# Nanobody substitutions against UPF0434 protein DPQ33_05315

The target is UPF0434 protein DPQ33_05315 from Oceanidesulfovibrio indonesiensis.

Target sequence: MAIDKELLDILVSPKTKAPVTLTEDGEGLYCEQEKMVYPIRDDIPIMLVEEAIPFDEWQRGKRQAIKPGKV

Starting nanobody, numbered sequentially: EVQLVESGGGLVQAGDSLRLSCTASGRLSRNYVMAWFRQAPGKEREFVSVIRLRDGSTDYADSVRGRFSISADSAKNTVYLQMNSLKPEDTAVYYCAVGPEIKGVPVTQERLYHHWGQGTQVTVSS

Backbone model:
């Protein structure tokens, strides 16, 4: 599900307050300053530091066992 | 696109009750929240109440807790604000708003809401 550009104006990293951008697949919110991705689950952005995933791991498909099991 | 239509505002006397309605046209995700805000003359707009469409949970500003009640009728895409024991300080334009649920962003922040109604005037005379 796409996130509106206007909504992105209120979404900043909870750690640094740096801006975030939608990943190419639309499944996460990337903070270039931190090199971290904040996942979007069930259409809900998860703007929590403990849920952030390093960008290089995200690019390899890692989702850090946020949803155990399949899918 | 979602459009919100408020109704039910008016002029009442202190101690009276009034019920506001807000009907959404268009499709709302189950991940949305619907809220009421209000703006009194010369003051900033403030949060009044919210209901989460996913599970029906609610919250209220301290100034209205115990007097106002928010509810939803999902079959009608409508949210109600029952306002009891009205006081002159409740006089304001009341706005309905909807926005997405975001973990980590408080529902009291106006930026969360990207669809707003036109507002309905509530005036409470002493």
């Amino acid at each position: 599900m796409a996130i509106d550009k206007e909504l992105l104006d209120i979404l900043v990293s909870p750690k640094t307050k740096a801006p975030v951008t939608l990943t190419e697949d639309g499944e996460g919110l990337y903070c270039e300053q931190e090199k971290m991705v904040y996942p979007i689950r069930d259409d809900i952005p998860i703007m929590l530091v403990e849920e952030a995933i390093p960008f290089d791991e995200w690019q390899r498909g890692k989702r850090q066992a946020i949803k155990p099991g399949k899918v | 696109e979602v459009q919100l239509v408020e109704s039910g505002g008016g002029l009442v006397q202190a101690g009276d009750s009034l019920r506001l309605s807000c009907t959404a046209s268009g499709r709302l995700s189950r991940n949305y929240v619907m809220a009421w805000f209000r703006q009194a003359p010369g003051k900033e707009r403030e949060f009044v109440s919210v209901i989460r469409l996913r599970d029906g949970s609610t919250d209220y500003a301290d100034s209205v807790r115990g007097r106002f009640s928010i509810s939803a009728d999902s079959a009608k895409n409508t949210v109600y604000l029952q306002m009891n024991s009205l006081k002159p300080e409740d006089t304001a334009v009341y706005y309905c708003a909807v926005g997405p649920e975001i973990k980590g962003v408080p529902v009291t922040q106006e930026r969360l809401y990207h669809h707003w109604g036109q507002g309905t005037q509530v005036t409470v005379s002493s």

All structures and outcomes here are computed predictions, not laboratory measurements.

1. The first mutant changes the binder's CDR3: E to I at position 101, I to R at 102 and K to D at 103. E101 grazes target I44 and P45, while I102 packs against target L7, L11, P45 and M47. K103 lies on target I46 and forms backbone-to-backbone hydrogen bonds with P45 and M47. The modelled interface deteriorates, and the starting sequence remains the working design. No reliable pose emerges; putting a charge into a hydrophobic patch is one plausible cause.

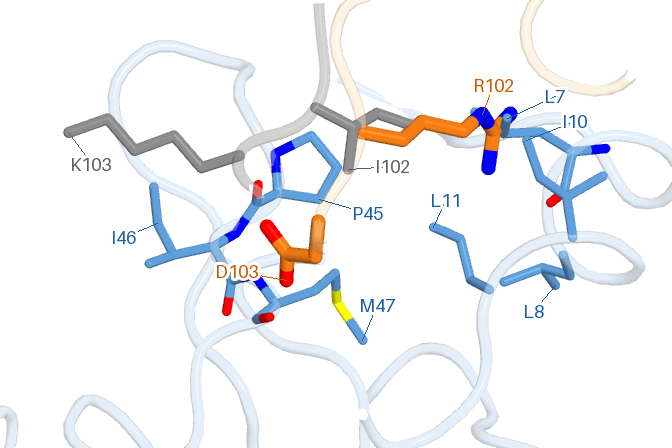
K103D and I102R, laid onto the earlier pose beside target L7, L11, P45, I46 and M47, with old side chains gray, new ones orange and target residues blue. Each close-up shows one of several predicted models, with close polar atoms joined by dashes; the text goes by what most predictions agree on, which may be fewer bonds.

2. Next comes L to A at position 112, where the leucine only brushes target I10. The modelled interface improves, and A112 is kept. The alanine makes no lasting target contact, and binder I102 loses its packing with target L11, so the contacts do not explain the gain.

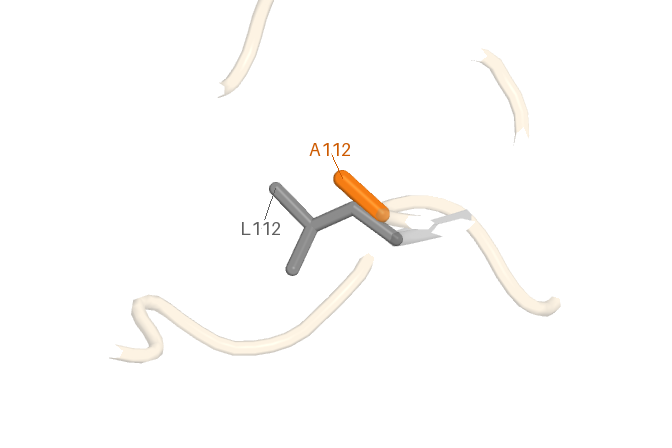
L112A, with the old binder laid onto the new pose and no target residue near enough to draw.

3. This mutant combines R to K at position 30, K to R at 103 and V to L at 107. Of the old residues, only K103 steadily engages the target, along P45 to M47. The modelled interface deteriorates, so none is carried forward. The binder cannot be placed with confidence, leaving the cause unclear.

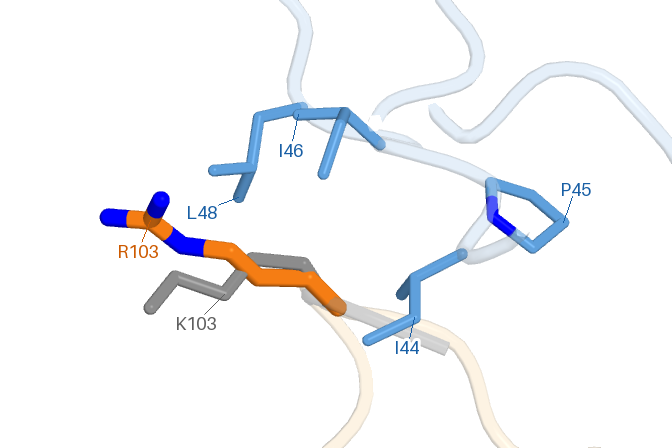
K103R beside target I44, P45, I46 and L48.

4. Here the substitutions are P to A at position 100, K to R at 103 and H to W at 114. P100 and H114 both rest on target L7, and K103 runs along target P45 to M47. The modelled interface improves greatly, and all three enter the working design. A100 and R103 keep their predecessors' contacts, while W114 covers target E6, L7 and I10. Binder Y32 gains a hydrogen bond to target D4, and binder R54 holds target D42 by a salt bridge and a hydrogen bond to its backbone. Broader coverage of the helix may help, but no substitution can be credited alone.

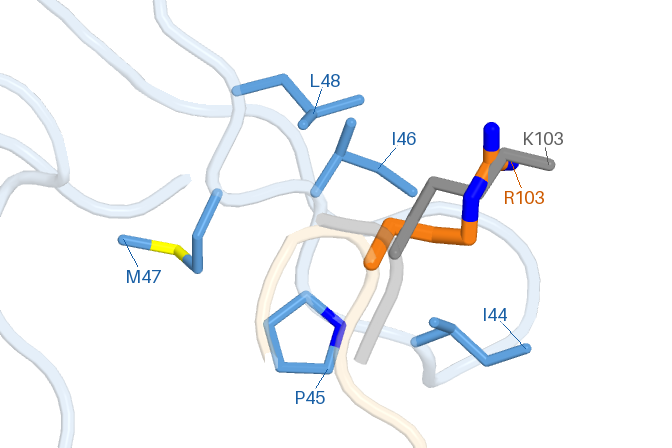
K103R along target residues I44 to L48.

5. R to Y at position 54 replaces the CDR2 arginine that engages both the side chain and backbone of target D42. The modelled interface deteriorates, and R54 stays. Tyrosine finds no stable partner, probably because a neutral ring cannot reproduce arginine's charge pairing with the aspartate.

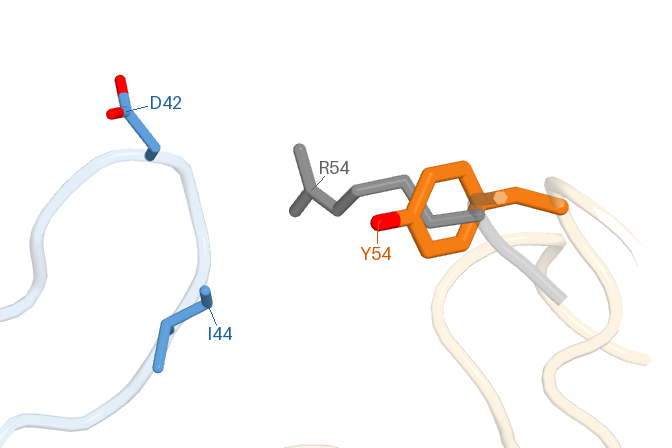
R54Y beside target D42 and I44.

6. With R to I at position 111, the residue being replaced has only glancing contact with target I10. The modelled interface deteriorates, so the working design keeps R111. Isoleucine touches I10 just as lightly, and the contacts offer no explanation.

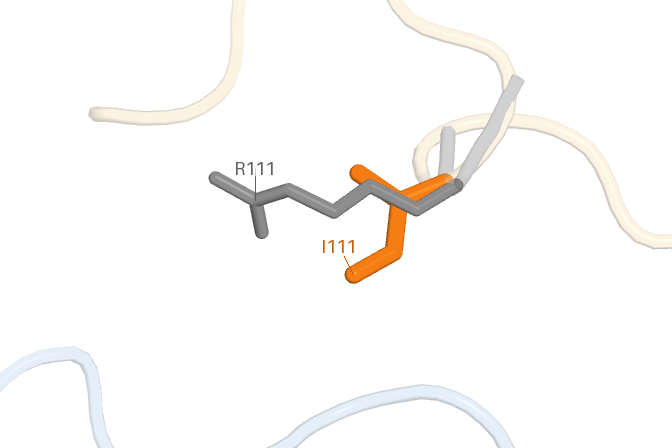
R111I, with no target residue close enough to show.

7. W to Y at position 114 changes the ring lying across target E6, L7 and I10. The modelled interface improves, making this the working design. Y114 preserves that packing and adds a hydrogen bond to target D4. Tyrosine probably suits the site because its ring covers the helix while its hydroxyl can reach the nearby aspartate.

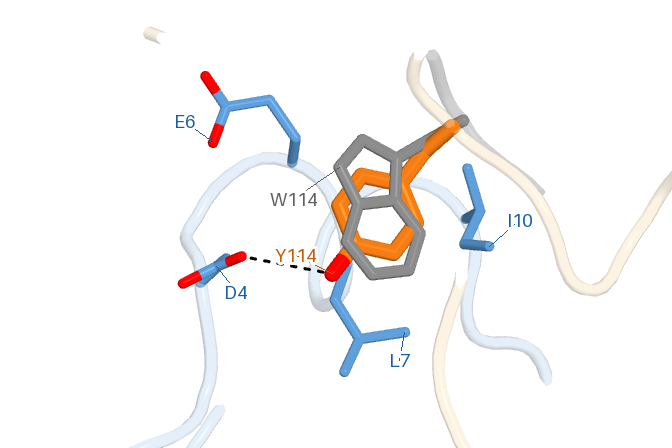
W114Y against target D4, E6, L7 and I10.

8. The next mutant carries R to K at position 30, P to A at 106 and Y to W at 114. R30 now forms a salt bridge with target D42, P106 has no persistent contact, and Y114 spans target D4 and the helix. The modelled interface deteriorates, and the mutant is dropped. Neither K30 nor A106 holds the target, and W114 keeps the packing without the D4 bond. Binder R54 loses its salt bridge, and both it and binder E101 come off target I44, although binder H115 gains a hydrogen bond to target E6. The lost polar contacts are the likely cost, consistent with the comparison in mutant 7.

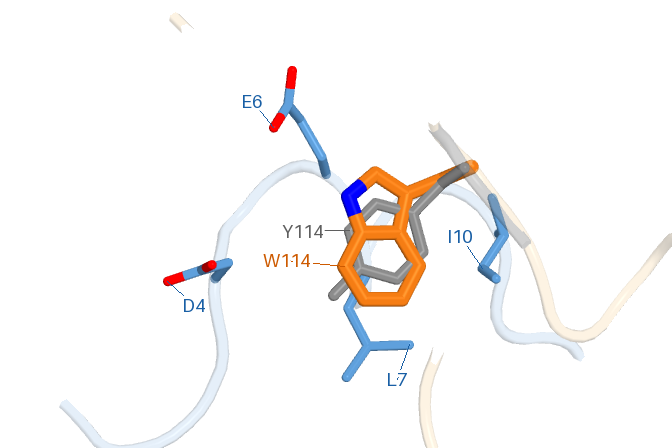
Y114W with target D4, E6, L7 and I10.

9. N to G at position 31 comes with I to G at 102 and R to M at 103. N31 hydrogen-bonds to target D43, I102 sits on target L7, L11 and M47, and R103 pairs with the target backbone while resting on I46. The modelled interface deteriorates sharply, leaving the working design as it is. In a shifted pose, G31 skims target L7, G102 forms a backbone hydrogen bond with target M47, and M103 simply packs against that methionine. Binder R54 also lets go of target D42. The glycines may cost both side-chain contacts and loop rigidity, though the three effects cannot be separated.

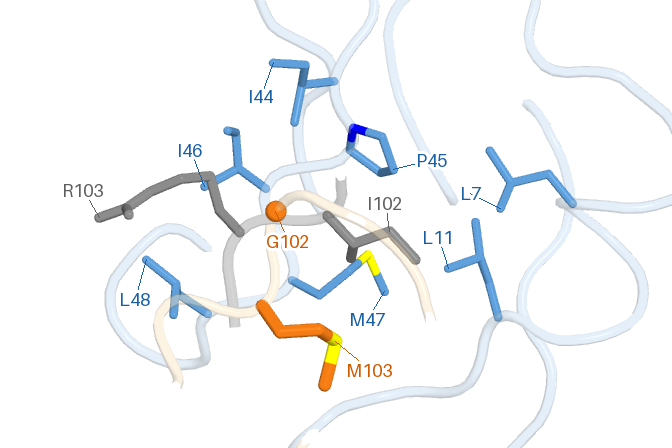
I102G and R103M among target L7, L11 and I44 to L48.

10. Y to I at position 114 puts a branched aliphatic side chain in place of the ring that contacts target D4, E6, L7 and I10. With this change the modelled interface deteriorates, so Y114 is retained. Isoleucine still meets L7 and I10 but loses E6 and the D4 bond, suggesting that it serves only the hydrophobic part of the site.

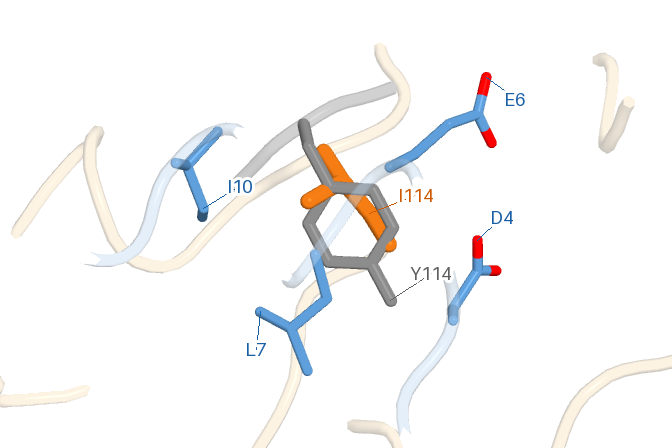
Y114I beside target D4, E6, L7 and I10.

11. This mutant has A to L at position 100, E to D at 101 and R to H at 111. A100 packs against target L7 and E101 against target I44, while R111 grazes target I10. The modelled interface deteriorates severely, and all three are discarded. There is no trustworthy pose to inspect. Leucine might crowd the helix, or the shorter aspartate might fall short of I44, but both ideas are conjecture.

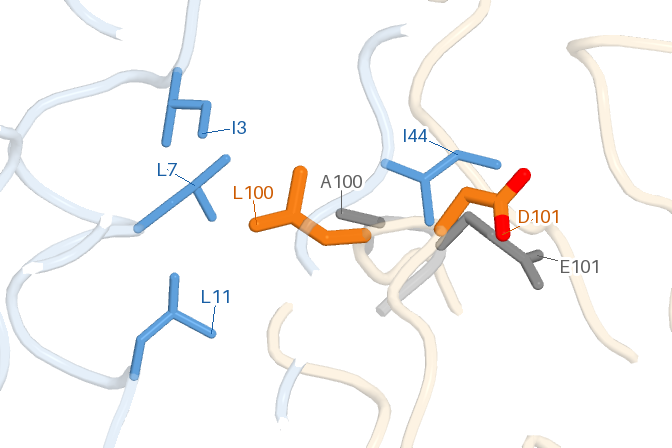
A100L and E101D near target I3, L7, L11 and I44.

12. N to Y at position 31, R to S at 54 and R to E at 103 all face one target loop. N31 contacts its D43, R54 its D42 and I44, and R103 its P45 to M47. The modelled interface deteriorates markedly, and the working design stands. The prediction settles on no dependable arrangement. Removing two positive charges and adding a negative one plausibly suits this acidic loop poorly, and the tyrosine may contribute too.

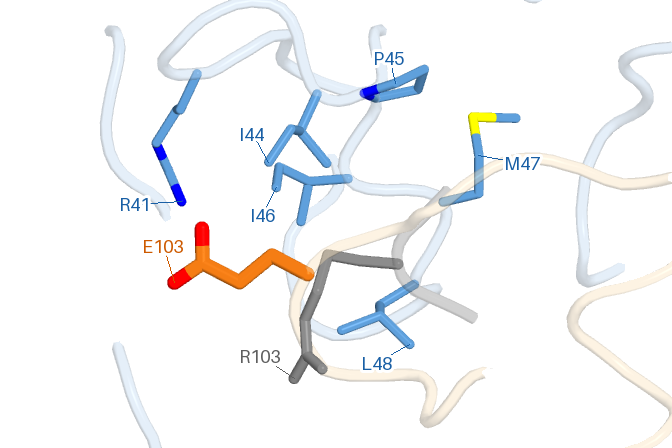
R103E beside target R41 and I44 to L48.

13. Y to F at position 32 removes the hydroxyl from a CDR1 residue that now only brushes target D4. The modelled interface deteriorates greatly, so Y32 stays. The binder shifts, bringing F32 onto target E6, L7 and I10. Binder R27 gains a salt bridge to target E6 and binder S29 a hydrogen bond to target D4, but R54 loses target D42 and I44. Perhaps the more hydrophobic ring draws CDR1 toward the helix at the expense of the loop contacts.

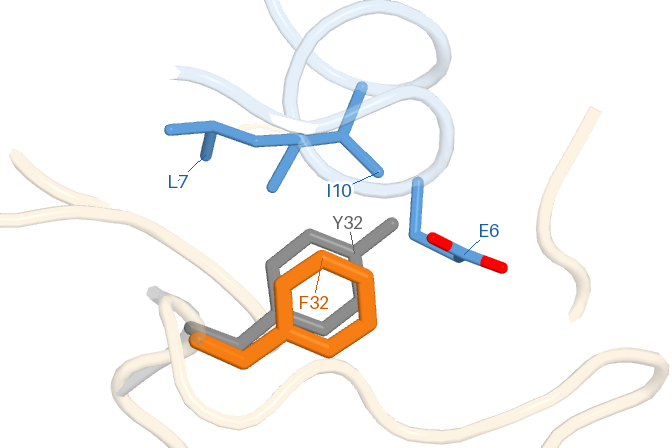
Y32F near target E6, L7 and I10, with the old binder laid onto the new pose.

14. Y to F at position 114 takes the hydroxyl from the tyrosine that bonds to target D4 and covers the helix. The modelled interface deteriorates, and tyrosine is kept. F114 still packs against target E6, L7 and I10 but cannot make the D4 bond. A few contacts change elsewhere, yet this is the most direct sign that the hydroxyl matters.

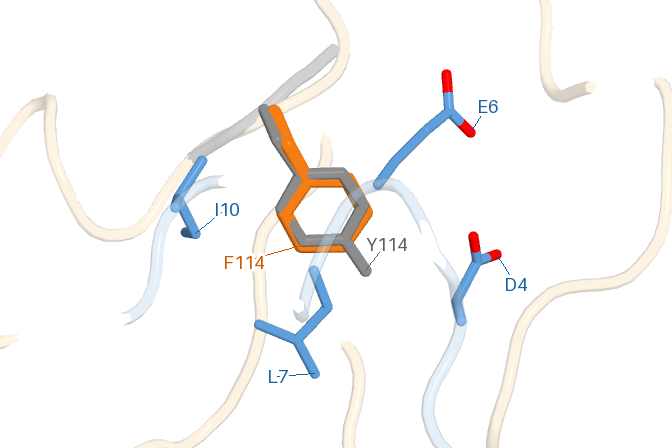
Y114F against target D4, E6, L7 and I10.

15. Y to F at position 32 is now joined by I to L at 102 and Y to W at 113. Y32 and Y113 lightly touch target D4 and I10, respectively, and I102 lies on target L7, L11 and M47. The modelled interface deteriorates steeply, and none is adopted. L102 sits on target P45 and M47, and W113 has no lasting contact. The pose moves much as in mutant 13, with F32 on the helix and R54 off the acidic loop, so F32 may account for much of the loss.

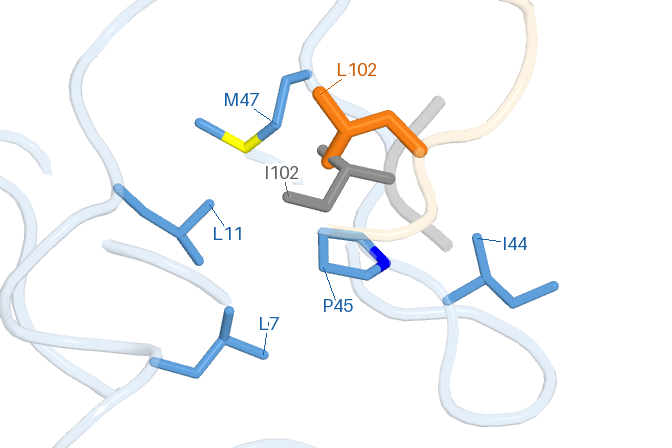
I102L among target L7, L11, I44, P45 and M47.

16. N to Y at position 31, on its own, replaces the hydrogen-bond partner of target D43. The modelled interface deteriorates by a wide margin, and N31 remains. The binder moves so that Y31 packs against target A2, D4 and L7 and bonds to the A2 backbone, while R54 again loses target D42 and I44. The large ring seems to favor a site near the target's N terminus that does not repay the lost loop contacts.

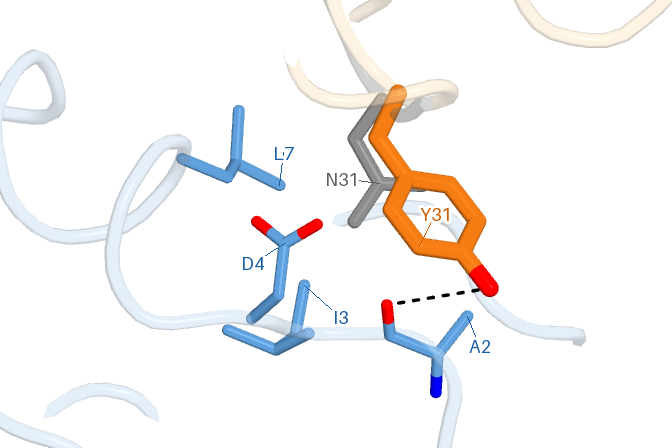
N31Y near target A2, I3, D4 and L7, with the old binder laid onto the new pose.

The best design is mutant 7, which differs from the start by P to A at position 100, K to R at 103, L to A at 112 and H to Y at 114. Its modelled interface is greatly improved over the starting one and is predicted with confidence.

Final sequence: EVQLVESGGGLVQAGDSLRLSCTASGRLSRNYVMAWFRQAPGKEREFVSVIRLRDGSTDYADSVRGRFSISADSAKNTVYLQMNSLKPEDTAVYYCAVGAEIRGVPVTQERAYYHWGQGTQVTVSS

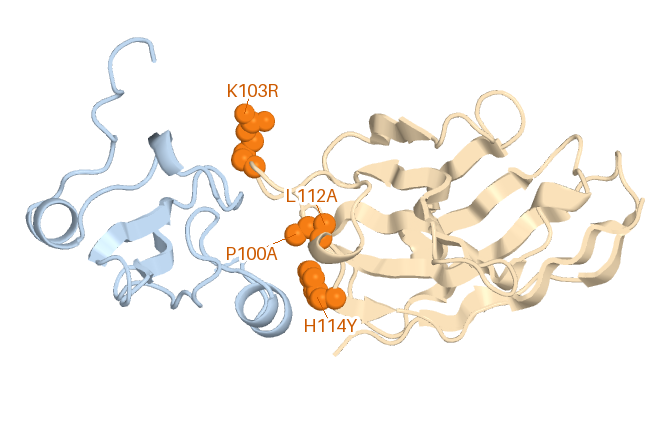
The whole final complex, with the target pale blue, the binder pale orange and side chains that differ from the start as orange spheres.

The predictions favor a binder that covers the target's helix and holds its D42 to M47 loop at once. On the helix, the clearest preference is tyrosine at binder position 114, which packs against target E6, L7 and I10 and bonds to D4; tryptophan, phenylalanine and isoleucine all lack that bond and fare worse. Binder A100 and I102 supply hydrophobic contact around target L7, and R103 pairs with the backbone of target P45 and M47, although these positions change only in combinations. At the acidic end of the loop, the predictions favor arginine at binder 54, joined by R30, facing target D42, and the small polar N31 facing target D43. They also prefer binder A112 and R111, for reasons the contacts do not reveal.

The changes to avoid are phenylalanine at 32 and tyrosine at 31, each of which shifts the modelled pose and pulls R54 off the loop. On the weaker evidence of combined substitutions, the predictions also disfavor glycine or arginine at 102 and acidic side chains at 103.